The target was segregation and condensation protein B from Pediococcus pentosaceus.

Target sequence: MNNEQKVEALLFVAGAEGISVEELSNFTGYAKPAILTMLDNLEKNYEVNSKTALKLIQTGGTYKLVTKPELASILEKYFDRNSRSGLSPAALEILSIVAYRQPITRIEIDQIRGVQSGTTLQNLVLRNLVKVVGRLEEPGRPKTYGTTDEFLDYFGLEDIKDLPKLEKVGEDSELDDSDLFLQEFESKMNLNNKEK

Starting minibinder: MAKYFFLLFYYYALLVSKIEDKNAKYKADFRLGGKKYRAIVFKDKDGWKLRVYDENKKLVFEK

Here is the predicted structure of the unmutated complex.
Amino acid sequence: MNNEQKVEALLFVAGAEGISVEELSNFTGYAKPAILTMLDNLEKNYEVNSKTALKLIQTGGTYKLVTKPELASILEKYFDRNSRSGLSPAALEILSIVAYRQPITRIEIDQIRGVQSGTTLQNLVLRNLVKVVGRLEEPGRPKTYGTTDEFLDYFGLEDIKDLPKLEKVGEDSELDDSDLFLQEFESKMNLNNKEK
Amino acid sequence: MAKYFFLLFYYYALLVSKIEDKNAKYKADFRLGGKKYRAIVFKDKDGWKLRVYDENKKLVFEK
């Protein structure tokens, strides 16, 4: 196996998180200038090769293998139709409860859902979307759960505090919501100067 | 992906609407990926609904 193949293998295994030049240098033993040359060669090779679906990009100090943009539609159909790497409705329900009510116990999750959550909660822990964040000072010392950094990445959040807060609409606007809604949005549209 | 986040929020909104005032309407203003959104949660004849609009008032998600 040549030196570029070793770098390519690490890029593949690193997946969506990507891998830095420093990490590549540490794993391979090659100096950073040599790593940068190999990455440049790989990027050029992927770009000019019409027979590959892959492209090498740099984001935030890391390098990643991604699919070429021309494939977006077929990949979107795959993920939308099959949900193979997606989350079930039950998983999403439990995740939403944990995200908004953390720290929370399994018993409390079950009470909110009205059904048992143990298996799905365990799978979310195995997927590293949920973690144990503590224990209650009660008999049995039940575990409390919270969200992880992987949860933030999965949903595109920078901070858990960015979760939307539901606000009850005022009583004077409930009967005439369409008019009030349009009024409010049109005011904000003036600030945006009809951008598209 | 913004679609998966809207689904997460939808399931939380369903739980809140079942627990609190089932006749109320709810809104949430939030940012995702540097873009602004408004979610509206309400009940119609078919049950609880969620609509998400971008800053241009375009409907970008409905469930």

All structures were modelled, and their effects on binding were predicted rather than measured.

The first variant was M1S/F5L. Binder M1 grazed target Y154, while F5, in the binder's helix, lay against target F155, L157, L163 and P164. With these edits, predicted affinity rose sharply, and the variant became the template. S1 still grazed Y154, and L5 kept all of F5's partners except L163. Leucine may have fitted this hydrophobic patch better, though the edits were not tested separately.

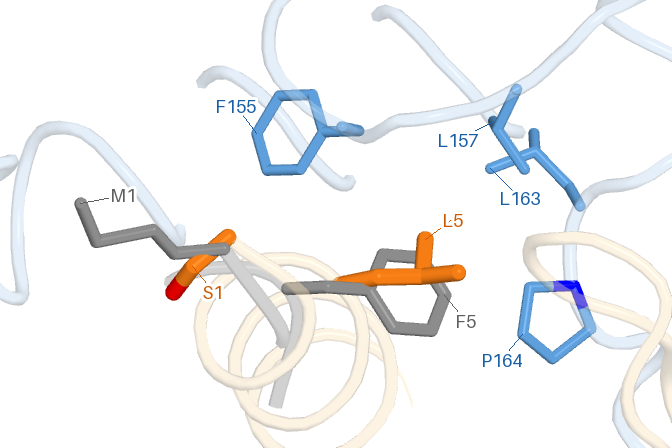
F5L and M1S with target F155, L157, L163 and P164, showing old side chains in gray, new ones in orange and target residues in blue. In every panel, a dashed line is a polar contact in that particular model; the text follows the consensus of the predictions, so the two can differ.

Y26L/R51K changed two binder strands. Y26 touched target L166 and K168; R51 had no lasting contact. The computed verdict was unfavorable. L26 kept both partners and K51 stayed free, but binder D21 and A24 lost K168, which paired with binder E20 instead. Neither edit could be singled out.

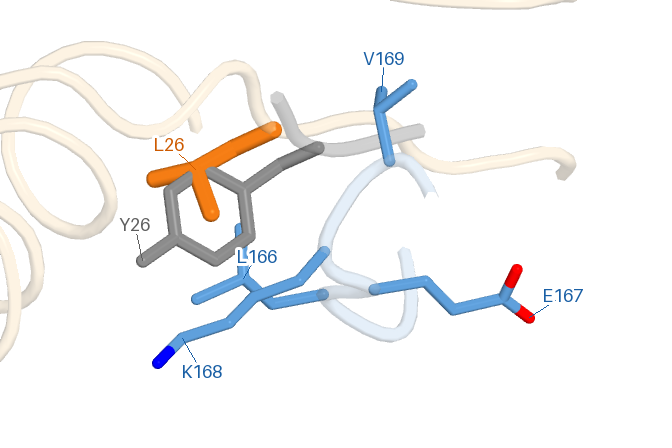
Y26L beside target L166, E167, K168 and V169.

Y4P/F9Y/Y26L/R51K combined that pair with helix edits at Y4, which touched target Y154 and F155, and F9, which touched target P164 and L166. Predicted affinity turned out lower. P4, Y9 and L26 retained their neighbors, but binder V16 lost target L166 and binder A24 lost target K168, possibly loosening the hold on that loop.

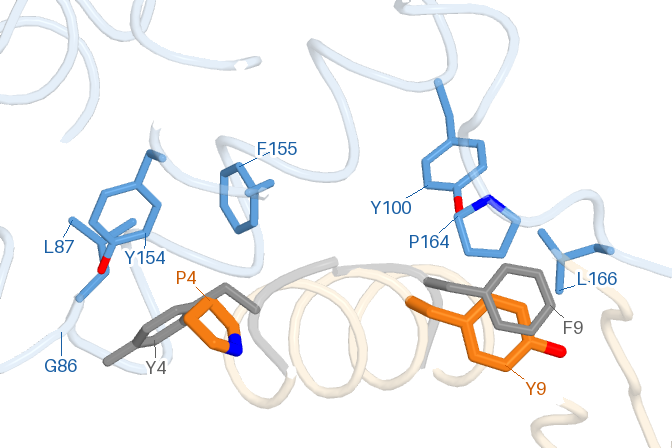
Y4P and F9Y with target Y154, F155, P164 and L166.

Y4P/R51K replaced just the tyrosine against target Y154 and F155 and the unengaged arginine. When these went in, modelled affinity roughly held, and the template was kept. P4 met both target rings, suggesting that a small nonpolar residue could serve near the helix's start.

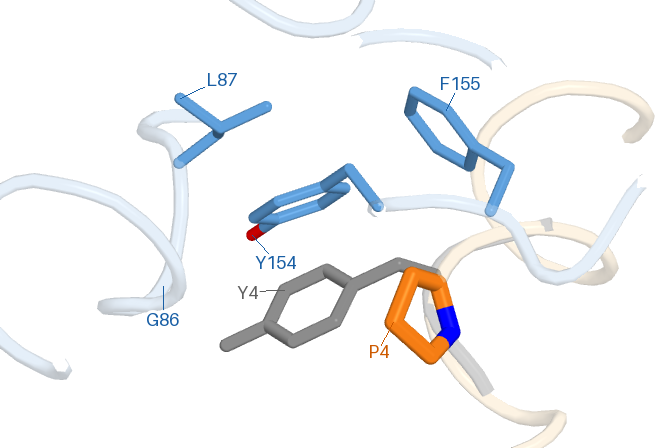
Y4P near target G86, L87, Y154 and F155.

F9Y/Y26L/R51K/E62K altered the aromatics lying on target P164, L166 and K168, plus two strand residues without stable contacts. The predicted verdict was strongly unfavorable. Y9 and L26 kept their partners, and K51 gained a salt bridge to target E184. Binder Y4 and A24 lost target Y154 and K168, respectively, but the contacts hardly explained so large a drop.

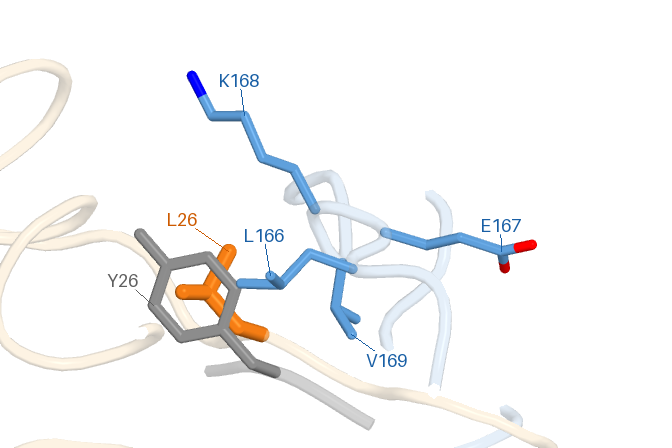
Y26L along target residues L166 to V169.

L15V/F30A shortened helix residue L15, which touched target E93 and I97, and strand residue F30, which touched target P164. Computed affinity came out about unchanged, and the template stayed. V15 and A30 reached the same partners, while binder K18 engaged target E93 and the backbone of R113. Either the bulk was dispensable or the new polar contacts offset its loss.

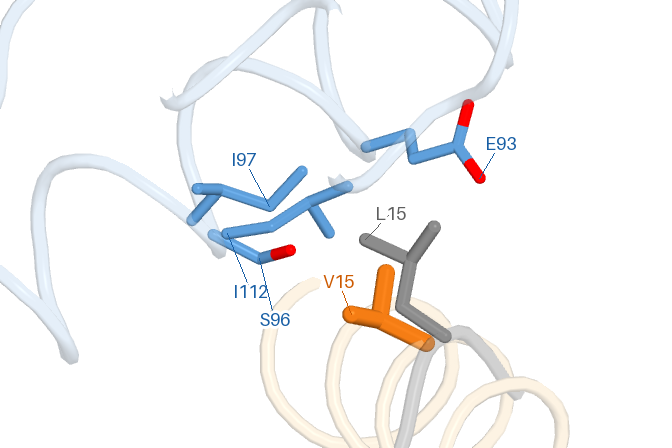
L15V with target E93, S96, I97 and I112.

Y4M/A28E replaced the tyrosine on target Y154 and F155 and a strand alanine on target P164. With both in the binder, predicted affinity fell. M4 additionally reached target S85, L87 and L92. E28 added target K165 but sat close to target E167, so repulsion between the carboxylates may have outweighed the extra packing.

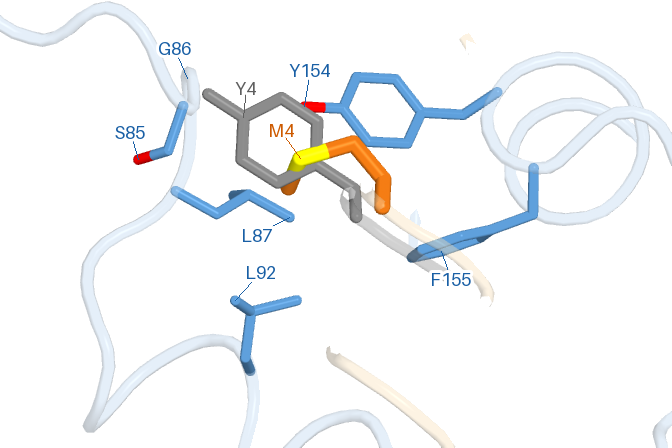
Y4M among target S85, L87, L92, Y154 and F155.

In Y4P/L15T/N23D/E62K, the outgoing Y4 touched target Y154 and F155, and L15 touched target E93 and I97; binder N23, in a loop, and E62 had no regular partners. The computed verdict was slightly favorable, making this the template. P4 held both rings, and T15 kept only I97. Binder K18 and K27 formed salt bridges with target E93 and E167, and binder I19 met target I112. These additions may have supplied the gain.

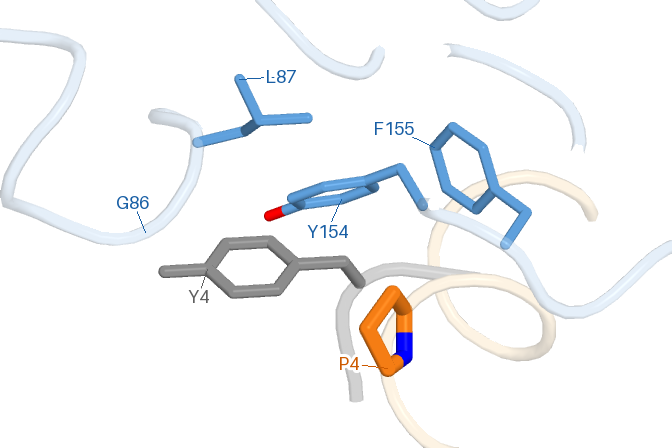
Y4P with target G86, L87, Y154 and F155.

F9Y/Y26L/L32H/R51K revisited the aromatics on target P164, L166 and K168 and the free R51, adding strand residue L32, which rested on target G156. Predicted affinity turned out much the same, so the edits were not adopted. The binder shifted, H32 hydrogen-bonded to the backbone of target F155, and K51 touched target F185. These contacts may have balanced a cost from the other edits.

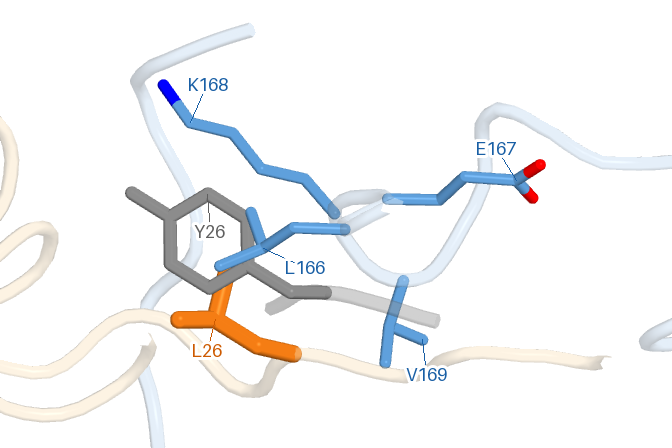
Y26L near target L166, E167, K168 and V169.

F9Y/Y26L changed those aromatics alone, F9 on target P164 and L166, and Y26 on target L166 and K168. When the pair went in, expected affinity fell. Both positions kept their partners, but the salt bridges from binder K18 and K27 disappeared. Placing a hydroxyl against nonpolar residues may also have been costly, though F9Y was never isolated.

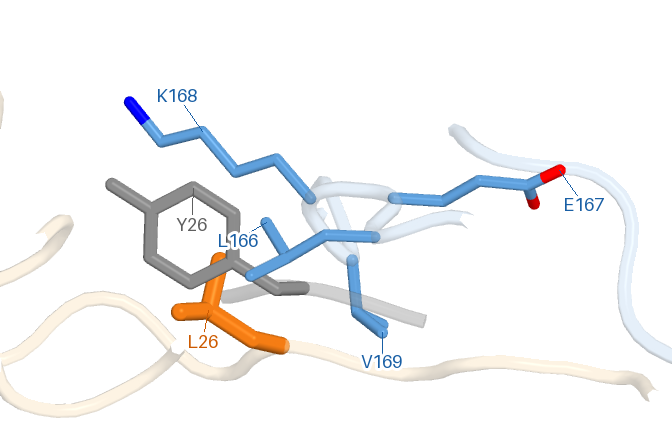
Y26L and the target loop from L166 to V169.

Next came Y12F/A13W/L32Y/K62R. Helix residue Y12 lay against target S96, Y100 and L166 and hydrogen-bonded to target R101. Binder A13 brushed L166, L32 touched target G156, and K62 was unengaged. The modelled verdict was strongly unfavorable. The binder moved, and F12 lost R101 and L166, although W13 met L166 and Y32 added target F155 and L157. Removing the hydroxyl or crowding the helix with tryptophan could have been responsible.

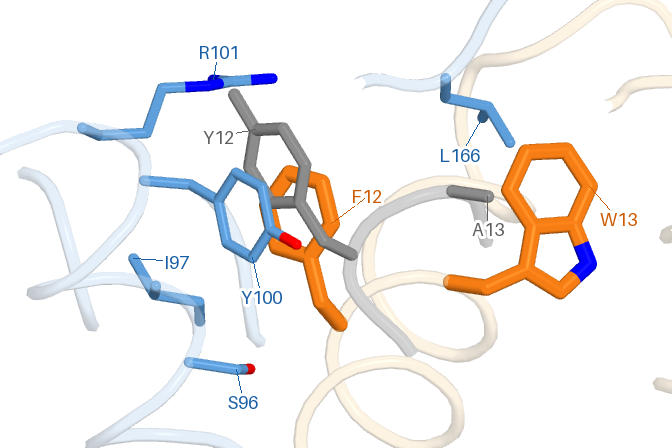
Y12F and A13W with target S96, I97, Y100, R101 and L166.

F30W/K57N enlarged the ring on target P164 and replaced a loop lysine with no persistent contact. Predicted affinity ended up about unchanged, leaving the template in place. W30 stayed on P164 and N57 reached target F185, while binder P4, L5 and L7 each lost some packing. The larger ring apparently found nothing more to cover.

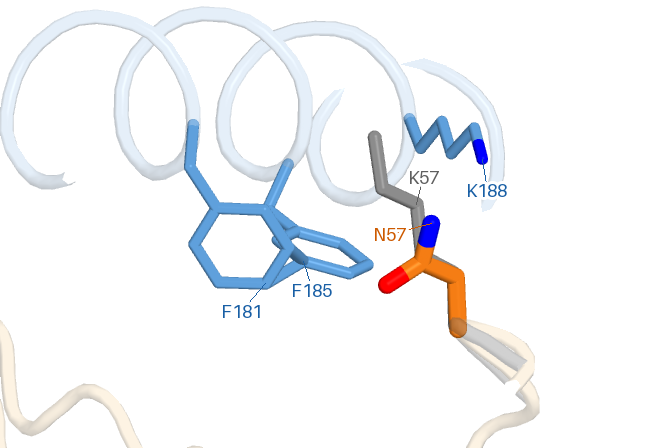
K57N near target F181, F185 and K188, with the old binder overlaid on the new pose.

K3E/K62E reversed charges in the helix and a strand, at positions without sustained target contact. With these edits, computed affinity more or less held, and the template was retained. Neither glutamate found a partner, which probably explained the tolerance.

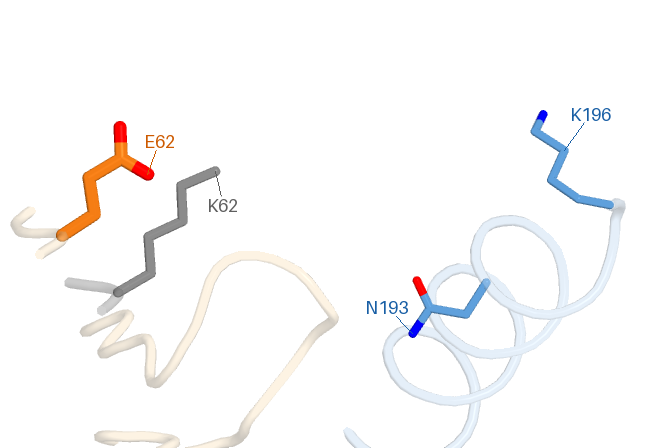
K62E with target N193 and K196.

P4W/Y26V exchanged the proline on target Y154 and F155 and the tyrosine on target L166 and K168. The predicted verdict was slightly favorable, and the variant became the template. W4 kept both rings and extended to target G86, L87 and L92. V26 retained its partners, and binder E20 took over the K168 salt bridge from binder D21. Tryptophan's broad surface plausibly helped, although its effect was not separated from valine's.

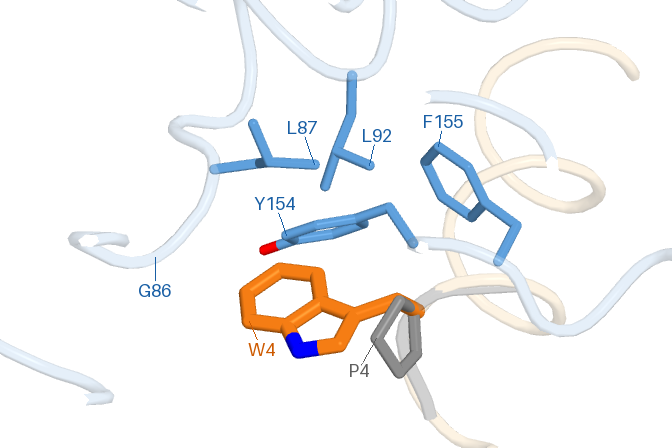
P4W among target G86, L87, L92, Y154 and F155, with the old binder overlaid on the new pose.

W4F/Y12I trimmed that tryptophan and replaced the tyrosine contacting target S96, Y100, R101 and L166. Modelled affinity turned out far lower. F4 lost target G86, I12 kept the packing but lost the R101 hydrogen bond, and the binder shifted, its L5 leaving target L157 and P164. Both variants lacking Y12 had fared very poorly, suggesting that its hydroxyl mattered, though each carried other edits.

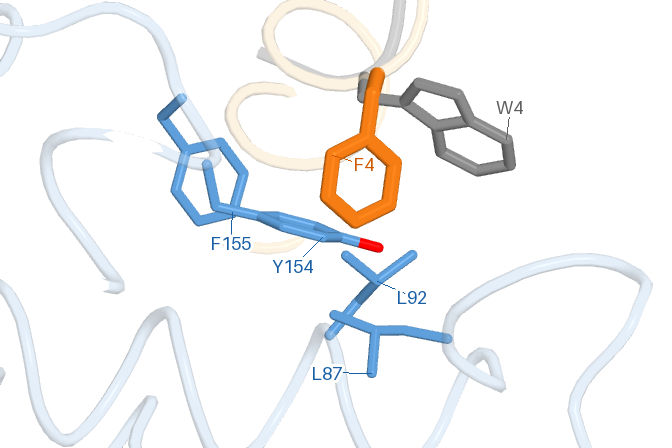
W4F with target L87, L92, Y154 and F155, with the old binder overlaid on the new pose.

The best design was the template produced by P4W/Y26V, carrying M1S/Y4W/F5L/L15T/N23D/Y26V/E62K relative to the start. It was predicted to bind far better than the starting design, with a confidently modelled interface.

Final sequence: SAKWLFLLFYYYALTVSKIEDKDAKVKADFRLGGKKYRAIVFKDKDGWKLRVYDENKKLVFKK

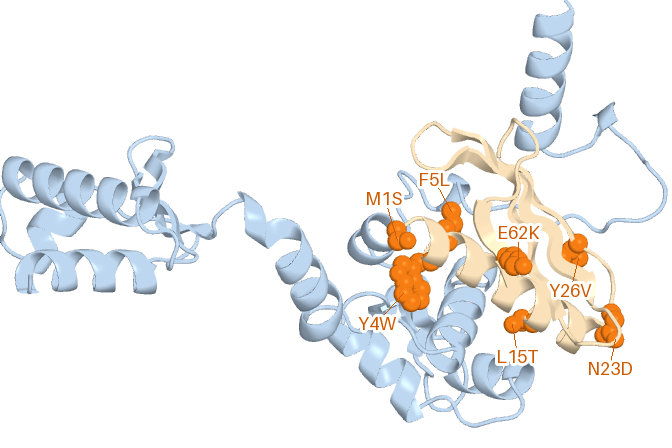
The final complex, with the target pale blue, the binder pale orange and side chains that differ from the start as orange spheres.

Overall, the predictions favored a largely hydrophobic helix face. Binder W4, L5, L7 and L8 covered the patch around target L92 and F155, with leucine at position 5 part of the largest gain and position 4 accepting proline or tryptophan. Binder Y11 lay on target P89 and L92, and position 12 appeared to need tyrosine, which could both pack and hydrogen-bond to target R101. Valine or threonine sufficed at position 15, while binder K18 and E20 complemented the charges of target E93 and K168.

Along the target's P164 to V169 loop, the predictions favored nonpolar packing from binder F9, V16, V26 and A28, alongside backbone hydrogen bonds from binder K25 and K27. Size at binder position 30 and charge at positions 3 and 62 seemed to matter little. The choices to avoid, all inferred from combined edits, were replacing Y12, adding bulk at position 13, pairing F9Y with Y26L, and placing an acid at position 28 beside target E167.